Mutations in a minibinder designed against a Holliday junction resolvase

The target was the Holliday junction resolvase from Oceanobacillus.

Target sequence: MQTFEIPGALPNMNKIIAASKKHHMQYSNMKKDFTALVQIHAMNLEKVESADFEIVWYCIDKRQDKDNIMAGQKFIFDGLVKAGVLKNDGWKQIGDVSHRFVIDKENPRIQVNIKEFI

Starting minibinder sequence: MPSRRTLRRLFRRFIRKNEGRMTPRERRILDEVDEDFDDDDGDTDAYLDFMRAAKEQLRKRQQ

The two are predicted to dock like this:
């Protein structure tokens, strides 16, 4: 099992939609930036053929709905693909995805637990 | 606050300064991040985050 963390937060669904509606470049830049951030935080991880994933969202408060927050997983999987941890984001590579939510005002972050299949 | 273009130049300089201490995979990943630069973007905080993340990952590996 491998684990990595991304400090802070990833864009939520509302931010993704807003960037997409403003101008064609704003979403492209958002995707590029946050995918690259995940890619860097995952750059020392080993490649896996397929895995289950547990994403633990350490949130500063409860103001955002959980489904809104979970949209940020797009950048996690895109980043893992670009880092070479996953070949792609297909059904074979990505098994079950579970989400946990924890309040941690002092240290907001995302922990990703990668549970490789045999 | 420095511009995104200025921060990218600092990131590029960081890569060059440390490339002798990087694995081929680390160099490839950081080069890919640098190549994805878009001159039209006005958001500067991403490259601050990139530099912090890269420094931390290199530090962790060398321990």
């Amino acid at each position: 099992m491998q684990t990595f963390e991304i400090p802070g937060a990833l864009p939520n669904m509302n931010k993704i939609i807003a960037a997409s509606k403003k101008h064609h470049m704003q979403y492209s830049n958002m995707k590029k930036d946050f995918t690259a951030l995940v890619q860097i935080h995952a750059m020392n991880l080993e490649k896996v053929e397929s895995a289950d994933f547990e994403i633990v969202w350490y949130c500063i408060d409860k103001r955002q709905d959980k489904d809104n927050i979970m949209a940020g997983q797009k950048f996690i999987f895109d980043g893992l693909v670009k880092a070479g941890v996953l070949k792609n984001d297909g059904w074979k590579q990505i098994g079950d995805v579970s989400h946990r939510f924890v309040i941690d005002k002092e240290n907001p972050r995302i922990q990703v637990n990668i549970k490789e299949f045999i | 606050m420095p511009s995104r273009r200025t921060l990218r130049r600092l990131f590029r300089r960081f890569i060059r300064k440390n490339e002798g201490r990087m694995t081929p995979r680390e160099r490839r990943i950081l080069d890919e991040v640098d190549e994805d630069f878009d001159d039209d973007d006005g958001d500067t905080d991403a490259y601050l985050d990139f530099m912090r993340a890269a420094k931390e990952q290199l530090r962790k590996r060398q321990q």

All structures and effects described here were computed, with each outcome judged at the predicted binding interface, and none was measured.

For the F50→K + Q57→M variant, predicted affinity declined relative to the starting design. Both positions lay in the binder's third helix, where F50 had rested against target D33, A36, L37 and I40, and Q57 had lain along H41 and M43 while hydrogen bonding to N44 through its backbone. The variant could not be placed reliably on the target. A charge in place of the aromatic ring was a plausible cause, although the two mutations were not separated.

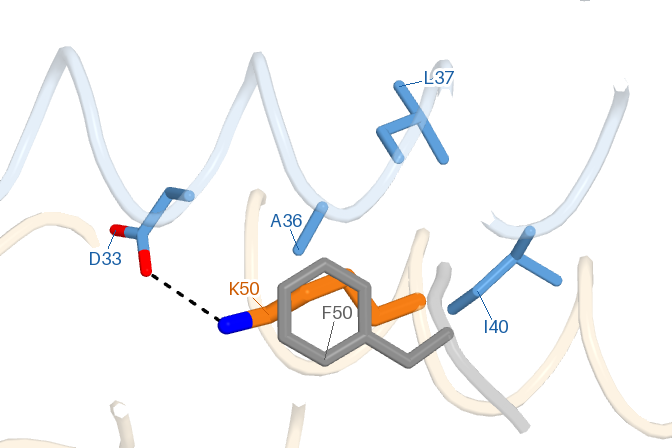
F50→K beside target D33, A36, L37 and I40, with the old side chain in gray, the new one in orange and target residues in blue. The close-ups each come from a single predicted structure, whose polar contacts are dashed; the description keeps to bonds found in a majority of the models.

Modelled engagement of the target by the L30→K + R61→K variant waned sharply. L30, in the second helix, had nestled against target I40 and M43, whereas R61, in the third, only grazed N44. No dependable complex emerged. Since the change at 61 conserved the charge at a marginal contact, the lysine facing two hydrophobic residues was the likelier culprit.

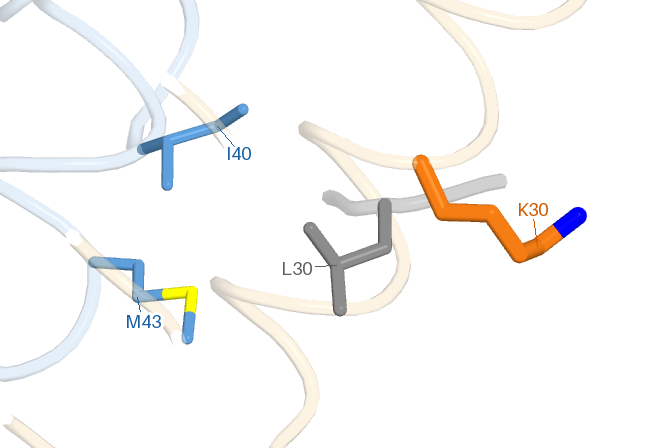
L30→K near target I40 and M43, with the variant laid onto the earlier design's pose.

The R25→V + F50→Q + Q57→N variant, set against the starting design, was predicted to be a much weaker binder. From the second helix, R25 had hydrogen bonded to the backbone of target M43, L45 and A83, which a valine side chain cannot do. The variant also made position 50 polar and shortened the side chain at 57. Its position on the target was uncertain, and any of these changes could have contributed.

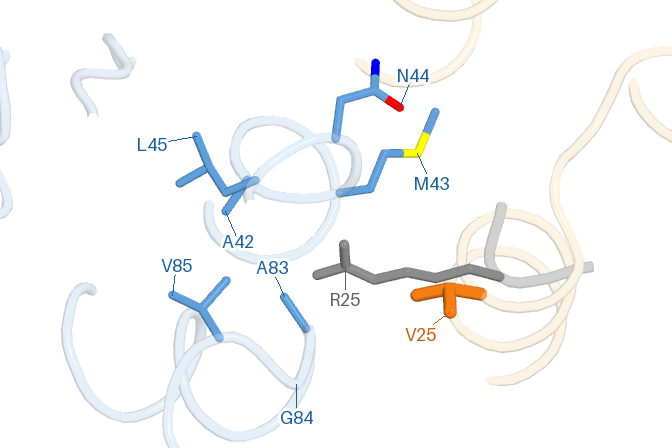
R25→V near target M43, L45 and A83, with the variant laid onto the earlier design's pose.

Given D36→Y, computed binding dropped. The aspartate, in the second helix, had formed a salt bridge with target K82. The tyrosine instead leaned on K32, D33 and A36 and hydrogen bonded to both the side chain and backbone of D33. Elsewhere, binder Q57 gained a hydrogen bond to target N44, but binder R4 lost its salt bridge with D33. The new contacts apparently did not repay the loss of two charge pairs.

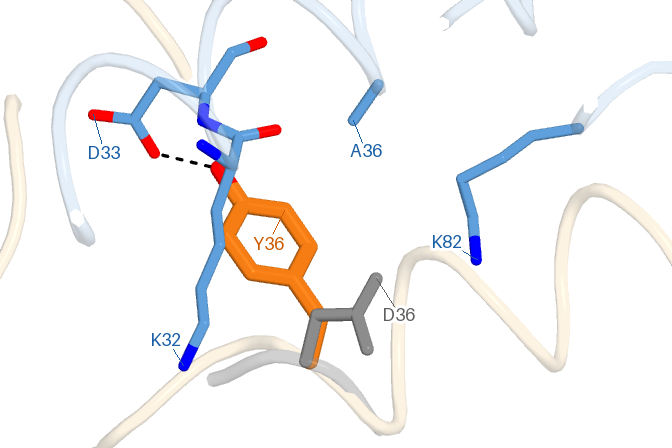
D36→Y among target K32, D33, A36 and K82.

Owing to E26→S + F50→Y + Q57→F, the predicted complex weakened greatly. Serine shortened a second-helix side chain that had touched target M43, tyrosine added a hydroxyl to the ring facing A36, L37 and I40, and phenylalanine brought rigid bulk beside H41. With no trustworthy arrangement to inspect, the loss could not be assigned to one mutation.

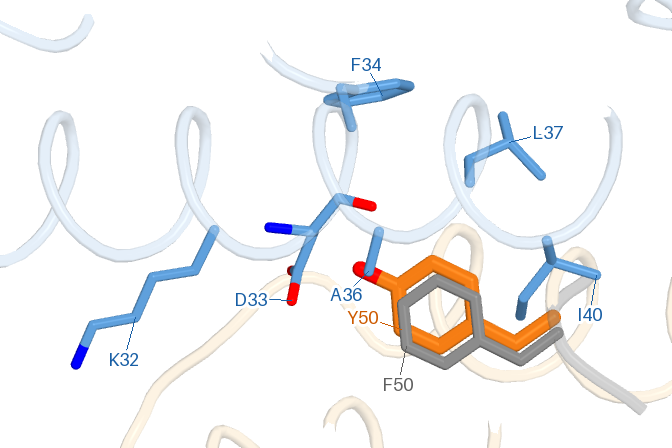
F50→Y beside target D33, A36, L37 and I40.

For the A53→L + L58→I variant, expected affinity declined. In the third helix, the small A53 had fitted against target I40 and H41, while L58 made no lasting contact. The variant found no well-defined placement, perhaps because leucine needed more room than the alanine site offered.

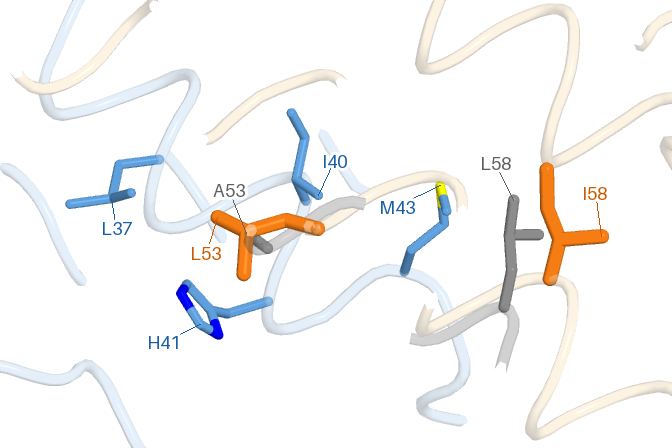
A53→L + L58→I near target L37, I40, H41 and M43.

Predicted engagement by the E32→W + D49→S + A53→K variant fell steeply. Tryptophan replaced the second-helix glutamate that had hydrogen bonded to target Q39, and serine replaced a third-helix residue that only brushed L37. Lysine put a long, charged chain at position 53, opposite I40 and H41. The binding mode was unresolved, so crowding at 53 was again possible but unproven.

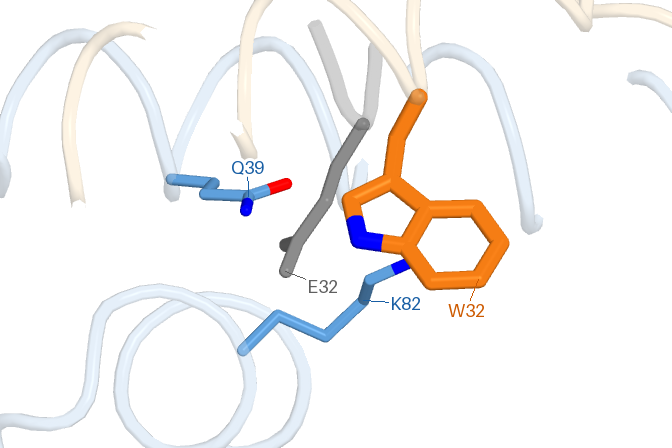
E32→W near target Q39 and K82, with the variant laid onto the earlier design's pose.

Compared with the starting design, the V33→I + L58→E variant was modelled as a far weaker binder, and its docking was unreliable. V33, in the second helix, had sat against target A36 and I40, where even one extra carbon might have spoiled a close fit. L58 had no consistent partner, but a charge there could also have mattered. The earlier contacts did not readily explain so large a loss.

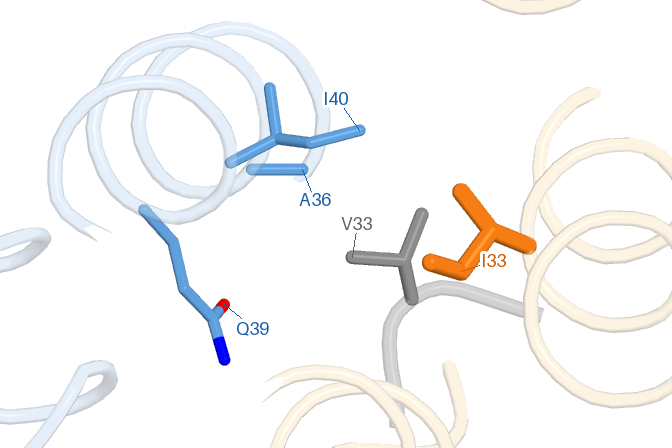
V33→I beside target A36, Q39 and I40.

With L30→R + D49→M, predicted binding dropped heavily, and no convincing complex formed. Methionine altered a position at the edge of target L37, while arginine displaced the leucine against I40 and M43. Both positively charged replacements of L30 had thus accompanied large losses, suggesting a need for a nonpolar side chain, though neither was tested alone.

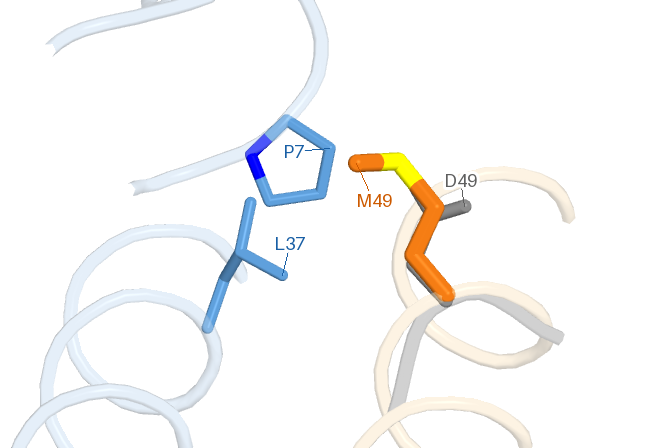
D49→M near target P7 and L37.

Owing to E26→Q + D41→N, the modelled complex strengthened. Binder Q26 kept the glutamate's contact with target M43 and added a hydrogen bond to N44, as did binder Q57. In the loop between the second and third helices, N41 settled against target N29, which the aspartate had scarcely reached. Each mutation exchanged an acid for an amide of similar size, which can donate hydrogen bonds and is less costly to bury. Their separate contributions were unknown, and both were carried forward in the best design so far.

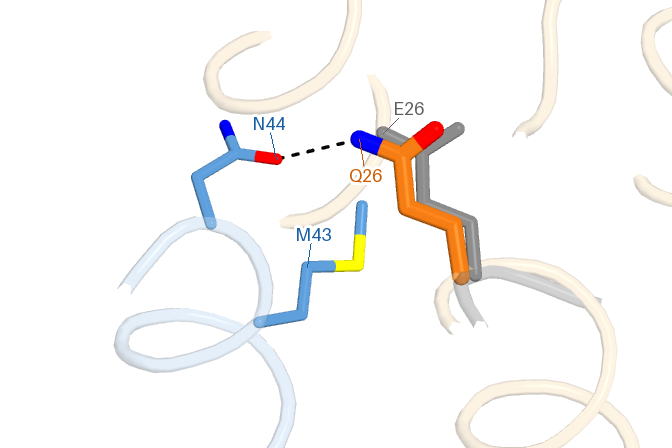
E26→Q beside target M43 and N44.

For the G42→S + F50→L variant, computed affinity fell below that of the best design so far. In the loop, the glycine had been only just in touch with target N29 and D33, and the serine formed a hydrogen bond to D33. L50 still met A36, L37 and I40 but no longer reached D33, while binder Q57 gained contact with I40. The smaller side chain may have covered the target less well, or the loop may have needed glycine's flexibility.

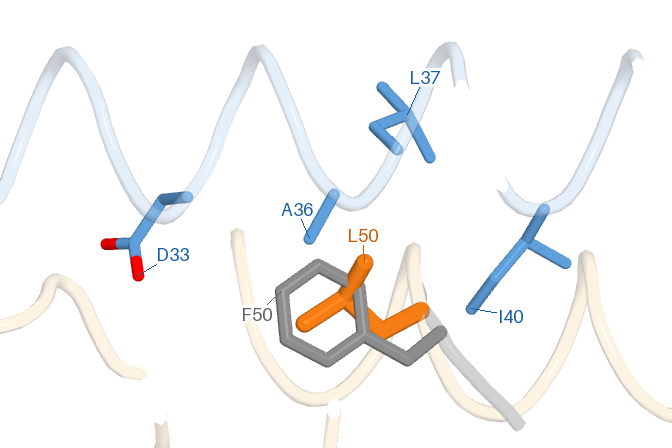
F50→L beside target D33, A36, L37 and I40.

Engagement by the R4→D + A46→I + L58→R variant was predicted to wane markedly. R4, in the first helix, by then lay at the limit of contact with target D33, and aspartate brought a like charge to that neighbourhood. In the third helix, isoleucine enlarged an alanine resting on D33, and arginine replaced a leucine that now touched M43. Repulsion, crowding and lost hydrophobic contact were all possible, but no credible complex was available to distinguish them.

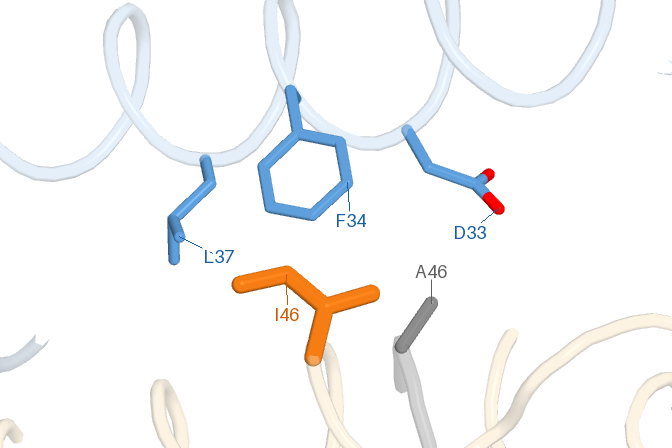
A46→I near target D33, F34 and L37, with the variant laid onto the earlier design's pose.

The D43→R variant, set against the best design so far, was a stronger predicted binder. The loop aspartate had made only glancing contact with target D33. The arginine hydrogen bonded to D33 through its backbone and lay against F34. Removing a negative charge near D33 probably let the loop approach, while the long side chain supplied additional contact. This mutation was kept alongside E26→Q + D41→N.

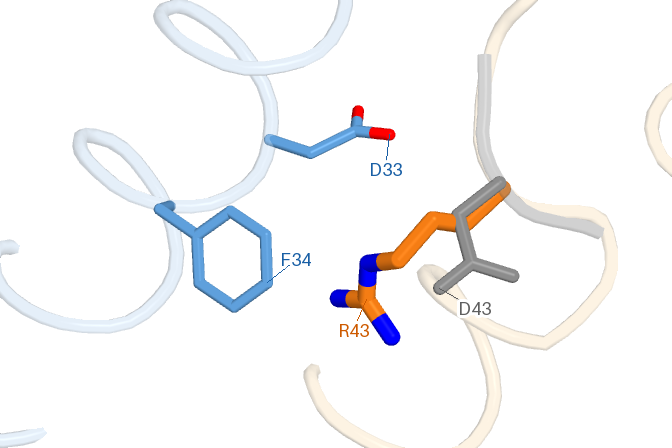
D43→R beside target D33 and F34.

Given F50→K alone, modelled binding dropped sharply, and the binder had no reliable position on the target. The loss could this time be attributed to position 50. A flexible, charged chain was presumably a poor substitute for a ring covering the nonpolar side chains of target A36, L37 and I40.

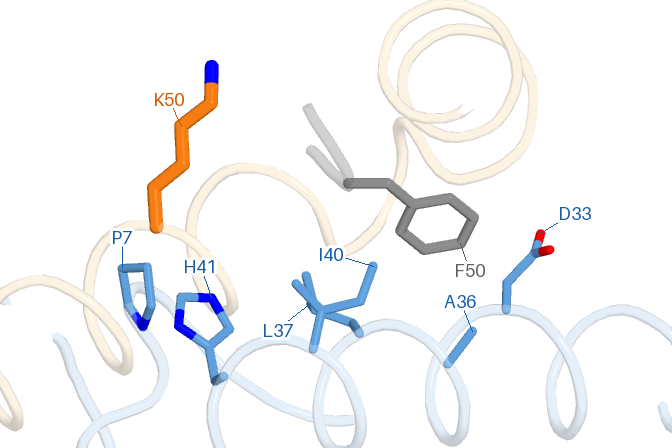
F50→K near target D33, A36, L37 and I40, with the variant laid onto the earlier design's pose.

Owing to R25→N + Q57→M + R61→S, the complex was predicted to strengthen. N25 gave up the arginine's hydrogen bonds and only skimmed target M43 and A83, but binder R28 now bonded to the backbone of K82 and A83, and binder I29 gained contact with I40. M57 retained the contacts with H41 and M43 and the backbone bond to N44, losing the glutamine's additional bond. S61 largely withdrew from N44. R28 may have compensated for R25, and methionine may have suited its partly nonpolar surroundings, but no single mutation could be credited. All three were carried forward.

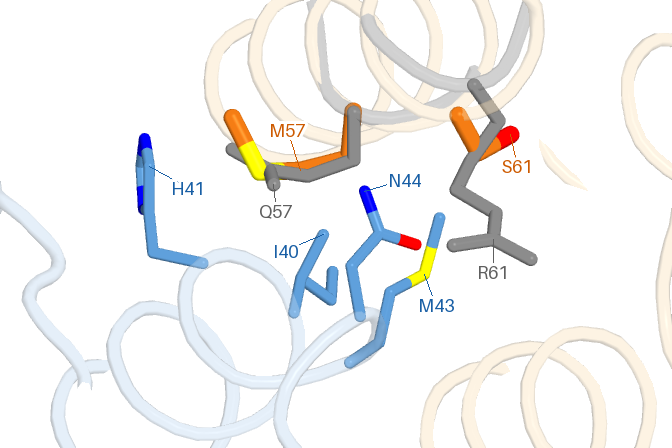
Q57→M + R61→S near target I40, H41, M43 and N44.

For the F50→K variant of this updated design, predicted affinity declined. Here the complex remained interpretable: lysine formed a salt bridge with target D33 and touched A36 and I40, but lost L37. Binder M57 gained contact with I40, whereas I29 and L30 lost it, and R43 lost its backbone bond to D33. The new charge pair seemed insufficient to offset the disturbed hydrophobic packing.

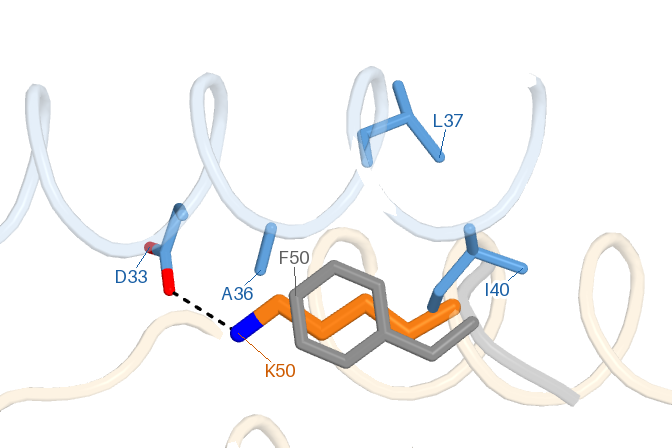
F50→K beside target D33, A36, L37 and I40.

Computed engagement by the I29→N + D36→E + F50→K variant waned severely. In the second helix, I29 had spanned target Q39, I40, M43 and A83, whereas asparagine only hydrogen bonded to Q39 and touched M43. E36 reached K82 in a salt bridge, where the aspartate had by then merely grazed K32. K50 again paired with D33 and lost L37. Binder N25 gained a bond to the backbone of target M43, and M57 touched I40, but binder R43 lost its bond to D33 and L58 its contact with M43. Added polar interactions apparently could not replace two large hydrophobic side chains.

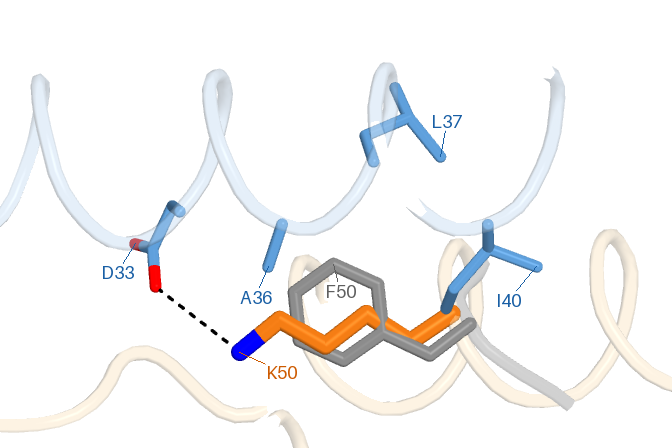
F50→K, within the triple mutant, beside target D33, A36, L37 and I40.

The best design overall carried R25→N + E26→Q + D41→N + D43→R + Q57→M + R61→S. Its interface was modelled with confidence, and it was predicted to bind far better than the starting design.

Final minibinder sequence: MPSRRTLRRLFRRFIRKNEGRMTPNQRRILDEVDEDFDDDNGRTDAYLDFMRAAKEMLRKSQQ

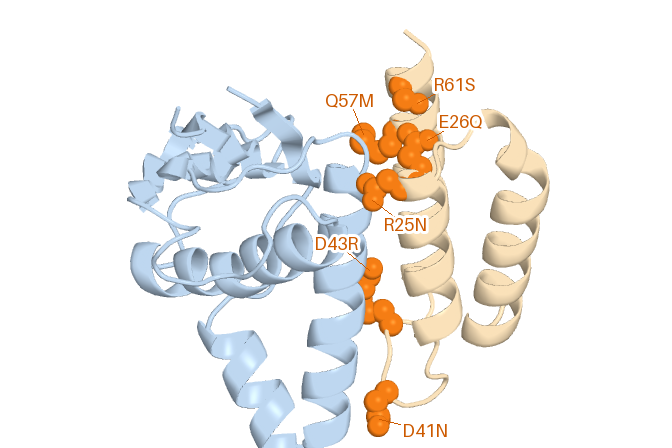
The whole final complex, with the target in pale blue, the binder in pale orange and side chains differing from the start as orange spheres.

Taken together, the predictions favored hydrophobic coverage of the target's helical face at A36, L37, I40 and M43. Binder I29, L30, V33 and F50 carried this surface, supported by small alanines at 46 and 53 and by M57 and L58. Around it, they favored polar contacts from binder Q26 to target N44, R28 to the backbone of K82 and A83, E32 to Q39, and R4 and the backbone of R43 to D33. Loop residue N41 rested on target Q26 and N29, and the acids at binder 26, 41 and 43 were better replaced, by amides at the first two and arginine at the last.

The predictions most clearly disfavored lysine in place of F50, even when it formed a salt bridge, and also disfavored tyrosine at binder position 36. On the weaker evidence of combined mutations, they argued against other replacements of F50, polar or charged residues at 29, 30 and 58, and added bulk at 33, 46 and 53. They favored adjusting the polar rim while preserving the close hydrophobic fit at the centre.